# Tuning a nanobody against a sulfur carrier protein

A glycine at the tip of a C-terminal Gly-Gly tail is the hallmark of this site on the target, the molybdopterin synthase sulfur carrier subunit from Eubacteriales. All structures and effects on binding here are computed, with nothing tested at the bench.

Target sequence: MTVKFFAYLREKDFAGTKELTCPPAPTVRALGEALCERFGPKFRAEFFSPTGAELGEKIIVMVNGRRVEFLSGLDTPLKDSDTVQIFPVVAGG

Starting nanobody: EVQLVESGGGLVQPGRSLTLSCAASGFPLEDNESGWYRQAPGKQRELVAAIMGERPVYADSVKGRFTISRDNAKNSIYLQMNSLRPEDTALYYCALEHAVTDGEYQMWVRYWGQGTQVTVSS

This is the structural model for those sequences.
Amino acid sequence: MTVKFFAYLREKDFAGTKELTCPPAPTVRALGEALCERFGPKFRAEFFSPTGAELGEKIIVMVNGRRVEFLSGLDTPLKDSDTVQIFPVVAGG
Amino acid sequence: EVQLVESGGGLVQPGRSLTLSCAASGFPLEDNESGWYRQAPGKQRELVAAIMGERPVYADSVKGRFTISRDNAKNSIYLQMNSLRPEDTALYYCALEHAVTDGEYQMWVRYWGQGTQVTVSS
């Protein structure tokens, strides 16, 4: 499974890489938990809401170019051939 | 300056309908992503409906009851809310989102309106 990181998420305090090949996770939630364990608390603070129940407000996750809000959110099933893209969202103005 | 102004909220009984409007200025809604989010007390803001390119998308909780539309000439989007339920009570926000790409630097920018209150109660 391929995971791609964008903008400031590529910095060493977060993912530290543009791309990661990892074992398949069954869902976006499970992938997110594995990434948080790998990269630490700063990445966790971006990826999940403070309660951990939802995606963070300042992040967009796509599976094969489709936002997970259009799929099943954190419960979106994943397979080994999938590409997951993780983008930051910033306020306009 | 980008501005988004929501209107159409109010207090209604369960089973009734409301139409929300969002007028945008300073940035075209055409060719960008726009939609409606809502925030109930004590909860995070959640996506309700959006227009991605030309295709509407809905949260599972509102499918079949809510309809989003866009009027490019008026630079406005609308949310038709039918069969309203108490759990639809929230502050409803219009949002405009677009991807910014500068070489390998890609992120999303999101603008918010002030919100319009919808209360569904007996």

Residues are numbered sequentially along each chain, not by an antibody scheme. Every substitution is in the binder, and each mutant is compared with the parent sequence, the best design up to that point.

## 1. Y111I

Tyr111, in the binder's CDR3 loop, rests against target Gly92, so what does Y111I do? It is predicted to be strongly deleterious. No reliable binding arrangement emerges, which suggests that a flat ring covers the glycine backbone better than a branched side chain.

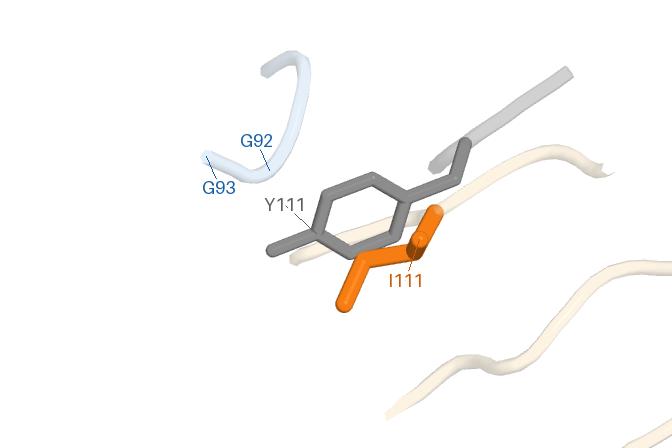
Y111I beside target Gly92 and Gly93, with the old side chain gray, the new one orange and target residues blue. Each close-up shows one of several predicted models, with close polar atoms joined by dashes; the discussion ignores those that don't recur across predictions.

## 2. Q106M+R110I

What follows from Q106M+R110I? Binder Gln106 lies against target Phe6 and Phe87, while Arg110 touches target Val89 and hydrogen-bonds to the backbones of Glu57, Val90 and Gly92. The pair is predicted to be strongly deleterious and cannot be placed with confidence. Lost polar groups may matter, but either substitution could be responsible.

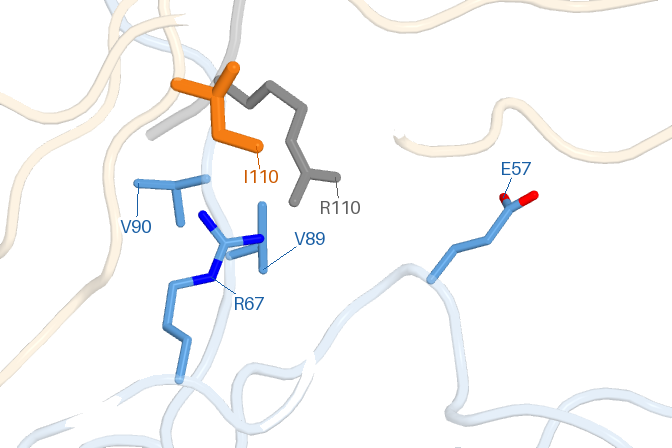
R110I among target Glu57, Arg67, Val89 and Val90.

## 3. M107Y+W108Y

Binder Met107 touches target Pro88 and Val90, and Trp108 covers target Ile60, Met62, Phe87 and Val89. How does M107Y+W108Y fare? The predicted effect is strongly deleterious, with no dependable pose. Tyrosine may fill that hydrophobic patch less well than tryptophan, though the two changes are not separated.

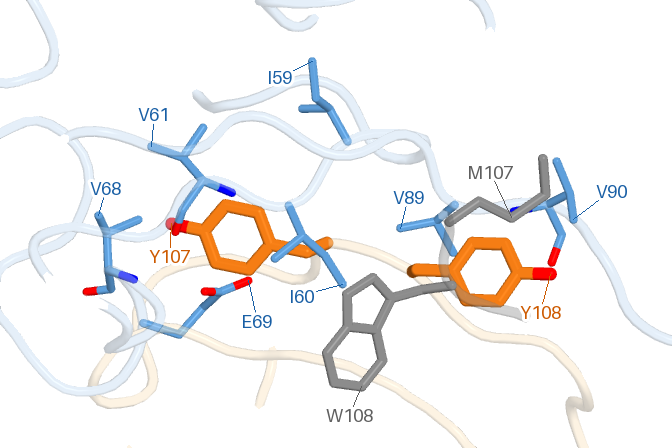
M107Y+W108Y laid onto the earlier design's pose, near target Ile60, Val89 and Val90.

## 4. E104D+M107W

What does E104D+M107W bring? Binder Glu104 forms salt bridges with target Arg10 and Lys18, and Met107 meets target Pro88 and Val90. This mutant is predicted to be beneficial and becomes the parent sequence. Asp104 keeps both bridges, Trp107 keeps only Pro88, and binder Gln44 loses its hydrogen bond to target Ser49. These contacts do not explain the gain.

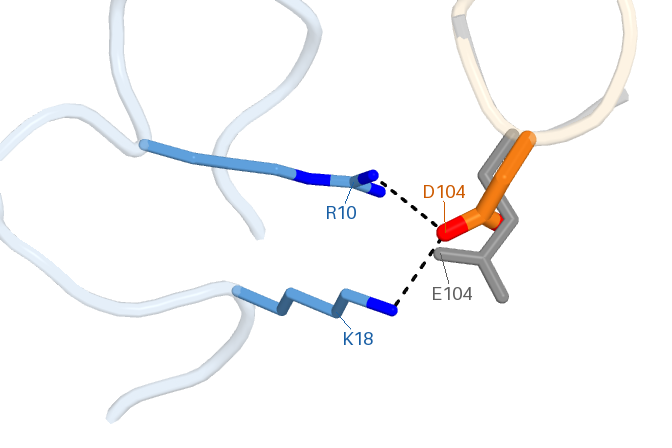
E104D beside target Arg10 and Lys18.

## 5. M52W+R110L

Met52 in CDR2 leans on target Phe70, while binder Arg110 runs along the target's tail and bonds to its Glu57 backbone. What happens with M52W+R110L? A strongly deleterious effect is predicted, and the binder's placement becomes uncertain. Leucine cannot make arginine's side-chain hydrogen bonds, but added bulk at 52 could also contribute.

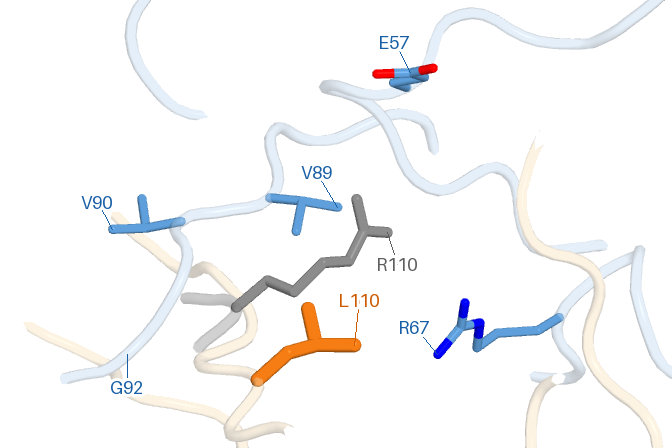
R110L among target Glu57, Arg67, Val89, Val90 and Gly92.

## 6. V57D

How does V57D affect a CDR2 position where valine touches target Phe70? It is predicted to be strongly beneficial and is carried forward. Asp57 still meets Phe70 and adds a salt bridge to target Arg66, the likely source of the gain. Meanwhile, binder Leu47 reaches target Arg67, and binder Met52 leaves Phe70.

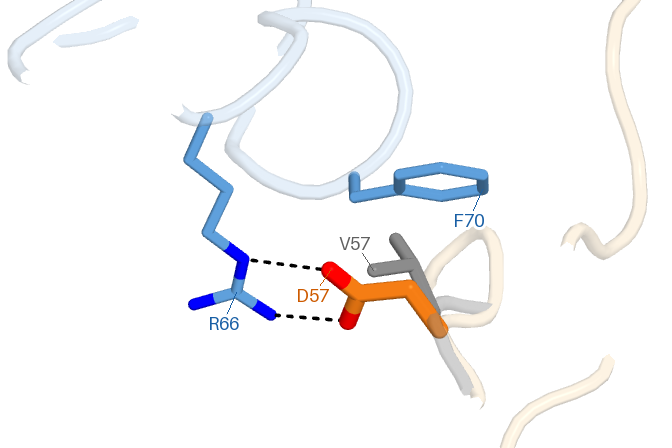
V57D near target Arg66 and Phe70, with the old binder laid onto the new pose.

## 7. Y105F

Binder Tyr105 sits against target Ala7, so what happens when Y105F removes its hydroxyl? The substitution is predicted to be deleterious. Phe105 retains the Ala7 contact, leaving no obvious cause, although a polar group may suit the charged surroundings.

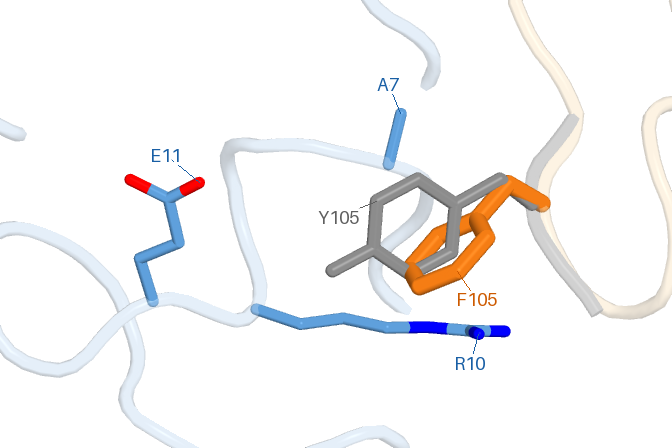
Y105F near target Ala7, Arg10 and Glu11.

## 8. Y105L+Y111Q

What if Y105L+Y111Q replaces the tyrosines lying on target Ala7 and Gly92? The prediction is strongly deleterious. Leu105 and Gln111 touch the same respective partners, so contacts alone do not account for it. The loss of either broad, hydroxyl-bearing ring may matter.

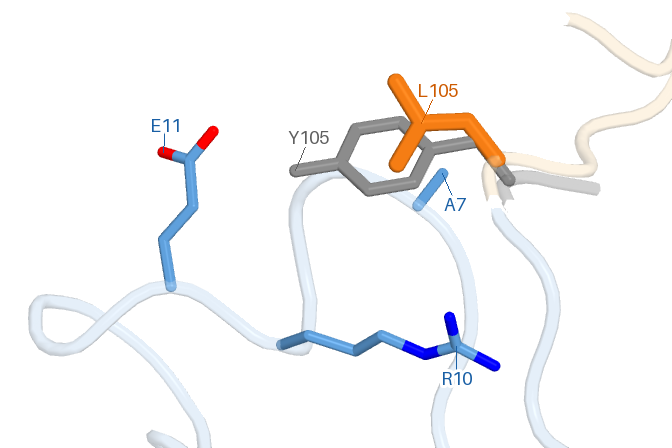
Y105L near target Ala7, Arg10 and Glu11.

## 9. E33W

Glu33 in CDR1 forms a salt bridge with target Arg67. Where does E33W leave the design? It is predicted to be neutral, and the parent sequence stays. Trp33 only grazes Arg67, binder Leu47 loses that contact, and binder Arg110 loses its bond to target Glu57. Binder Glu97 also pairs with Arg67, which may cushion the change.

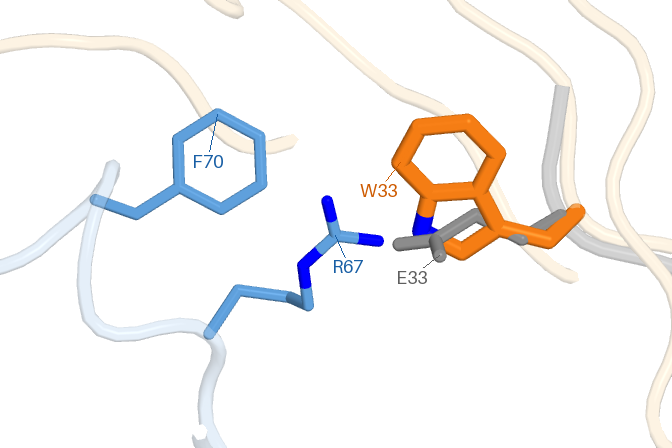
E33W beside target Arg67 and Phe70.

## 10. H98I+Y105N

What comes of H98I+Y105N, given that binder His98 has no lasting target contact and Tyr105 touches target Ala7? The pair is predicted to be beneficial, and both substitutions enter the parent sequence. Asn105 hydrogen-bonds to the Ala7 backbone and lies against target Arg10, while binder Val109 gains contact with target Val90. The new bond is a plausible cause, but Ile98, still without a steady partner, could help shape the loop.

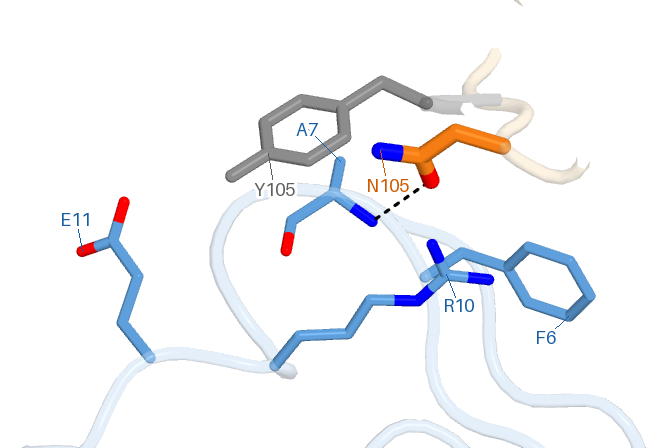
Y105N among target Phe6, Ala7, Arg10 and Glu11.

## 11. D57L+E97R

Binder Asp57 and Glu97 form salt bridges with target Arg66 and Arg67, respectively. How does D57L+E97R compare? It is predicted to be strongly deleterious, yielding no trustworthy complex. Removing two acids and adding a positive charge probably makes a poor match for the adjacent arginines.

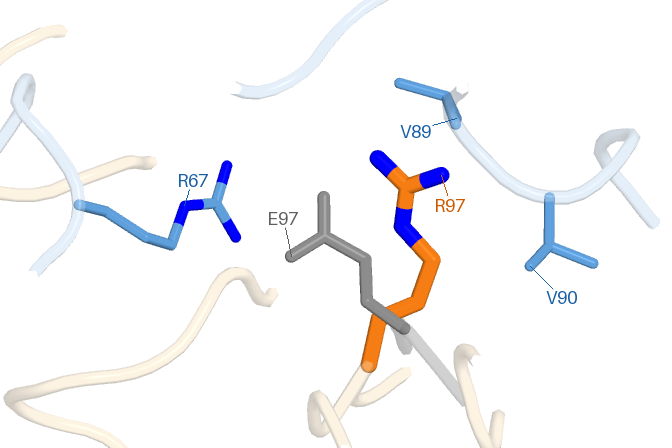
E97R near target Arg67, Val89 and Val90.

## 12. Y58L

Does Y58L matter, where binder Tyr58 brushes target Phe70? The predicted effect is neutral, and the substitution is not kept. Leu58 is just as marginal a contact, which probably explains the tolerance. Binder Lys63 also moves away from the like-charged target Arg66, without evident benefit.

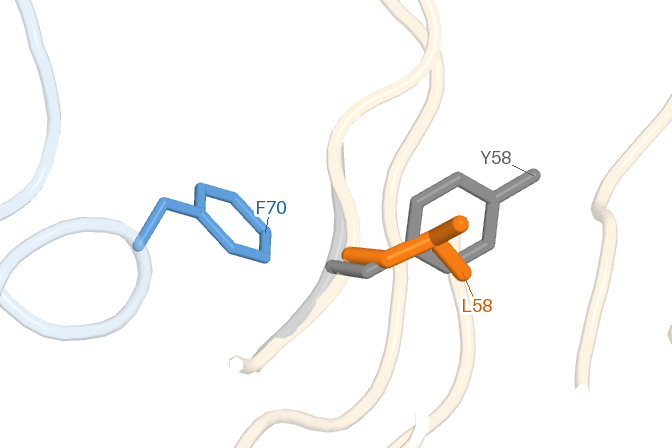
Y58L beside target Phe70.

## 13. E33Y

What does E33Y do in place of the glutamate paired with target Arg67? This mutant is predicted to be neutral, leaving the parent sequence unchanged. Tyr33 lies against the arginine, so ring contact may offset the missing salt bridge, or that bridge may contribute little.

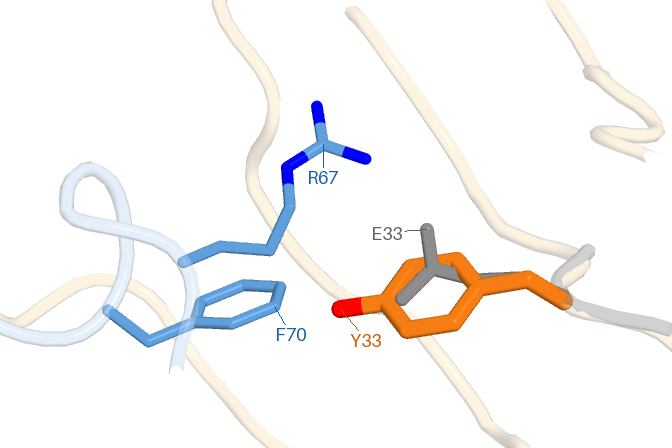
E33Y beside target Arg67 and Phe70.

## 14. N105Y+W107I

Binder Asn105 bonds to the backbone of target Ala7 and touches Arg10, while Trp107 now meets target Ala7 and Pro88. What is the effect of N105Y+W107I? It is predicted to be deleterious. Ile107 adds target Tyr8 and Val90 to its contacts, but Tyr105 merely rests on Ala7. Binder Gln106 and Val109 lose target Phe6 and Val90, respectively, suggesting that the loop sits less well overall.

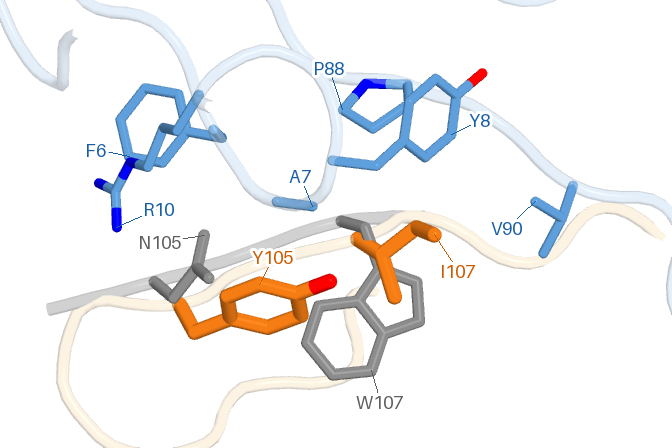
N105Y+W107I among target Phe6, Ala7, Tyr8, Arg10, Pro88 and Val90.

## 15. N105Y+W108I

How does N105Y+W108I fare, replacing both the asparagine bonded to target Ala7 and the tryptophan on the hydrophobic patch? A deleterious result is predicted. Tyr105 trades the Ala7 hydrogen bond for one to target Glu11. Ile108 keeps its backbone bonds to target Pro88 and Val90 but no longer reaches Met62 or Phe87, so thinner coverage may be part of the cost.

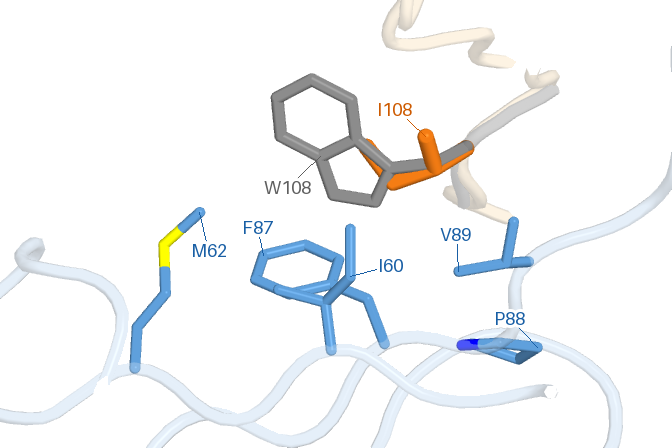
W108I against target Ile60, Met62, Phe87, Pro88 and Val89.

## 16. D57F

Binder Asp57 pairs with target Arg66 and touches Phe70, so what does D57F change? The substitution is predicted to be deleterious. Phe57 maintains the Phe70 contact but cannot form the salt bridge, and binder Leu47 slips off target Arg67. Charge appears more useful here than an aromatic surface.

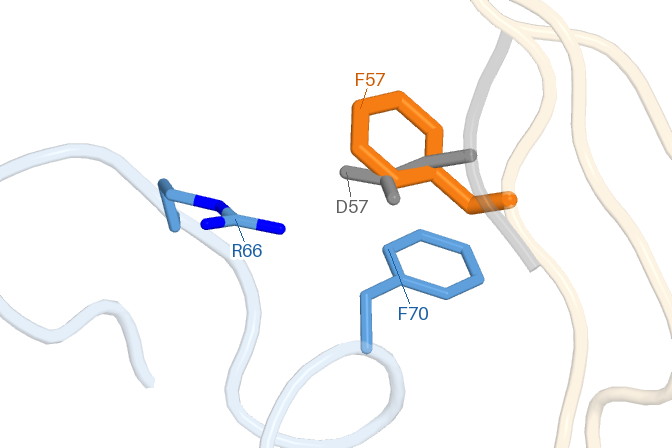
D57F beside target Arg66 and Phe70.

## 17. W108I+V109L

What results from W108I+V109L, where binder Trp108 spans target Ile60, Met62, Phe87 and Val89, and Val109 meets target Val90? The mutant is predicted to be deleterious. Leu109 extends to target Gly92, while Ile108 again misses Met62 and Phe87. This points toward a need for the large ring, although W108I is never tested alone.

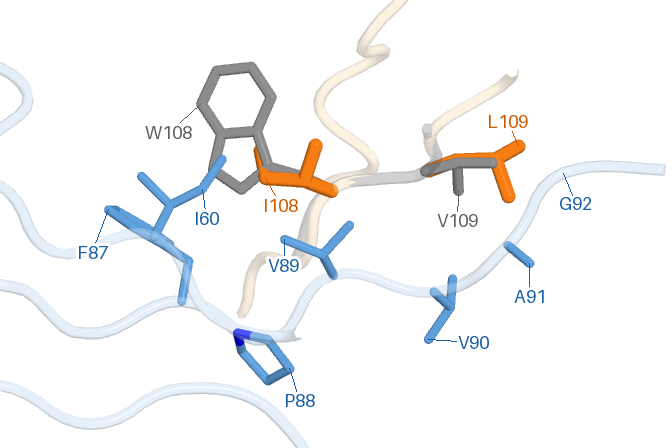
W108I+V109L near target Ile60 and the stretch from Phe87 to Gly92.

## 18. A50I+D57V

Binder Ala50 and Asp57 both touch target Phe70, and the aspartate also pairs with target Arg66. How does A50I+D57V turn out? Its predicted effect is deleterious. Ile50 only skims target Arg67, Glu69 and Phe70, while Val57 contacts the latter two without a salt bridge. Binder Tyr37 and Gln44 lose hydrogen bonds to target Arg67 and Glu54, so a shifted fit may compound the lost charge.

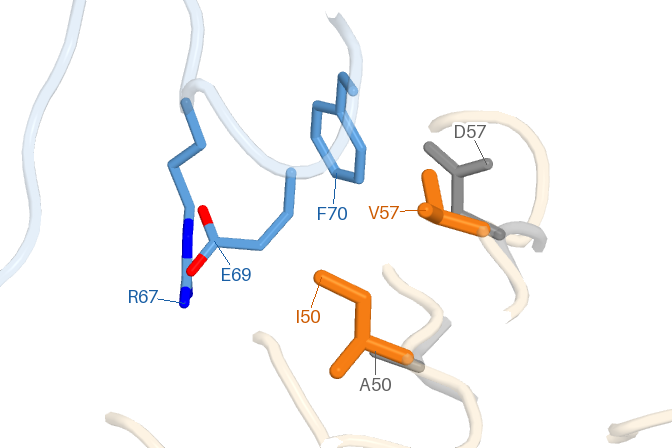
A50I+D57V near target Arg67, Glu69 and Phe70, with the old binder laid onto the new pose.

## The resulting design

The best design overall carries V57D+H98I+E104D+Y105N+M107W, a combination predicted to be strongly beneficial relative to the start, with a confidently modelled interface.

Final sequence: EVQLVESGGGLVQPGRSLTLSCAASGFPLEDNESGWYRQAPGKQRELVAAIMGERPDYADSVKGRFTISRDNAKNSIYLQMNSLRPEDTALYYCALEIAVTDGDNQWWVRYWGQGTQVTVSS

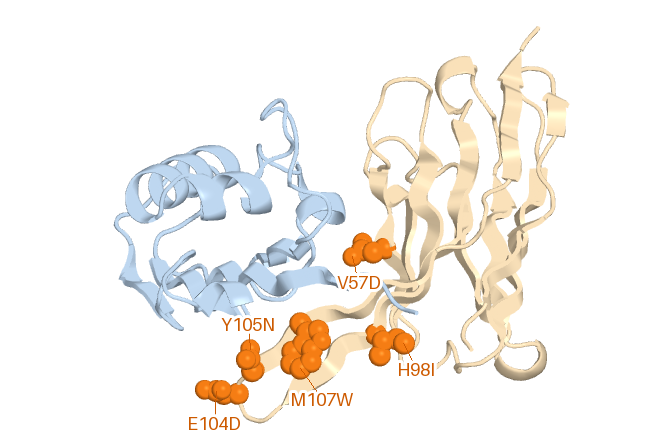
The whole final complex, with the target pale blue, the binder pale orange and side chains that differ from the start as orange spheres.

## What this target wants

The predictions favor a CDR3 that pairs its backbone with the target's tail from Pro88 to Gly92. Along it, they favor tryptophan at binder position 108 to cover the hydrophobic patch, arginine at 110, and tyrosine at 111 against the glycine. Only 111 is tested alone.

They also favor acids facing the target's basic residues: binder Asp57 with Arg66, Glu97 with Arg67, and Asp104 with Arg10 and Lys18. Asp57 has the clearest support. Binder position 105 appears to prefer a side chain that can hydrogen-bond, and the best design combines asparagine there with tryptophan at 107. Binder positions 33 and 58 tolerate the substitutions tried.

On the binder, the predictions argue against hydrophobic residues at 57 and isoleucine at 111. Less directly, from paired substitutions, they argue against a positive charge at 97, a smaller side chain at 108 and an aliphatic one at 110.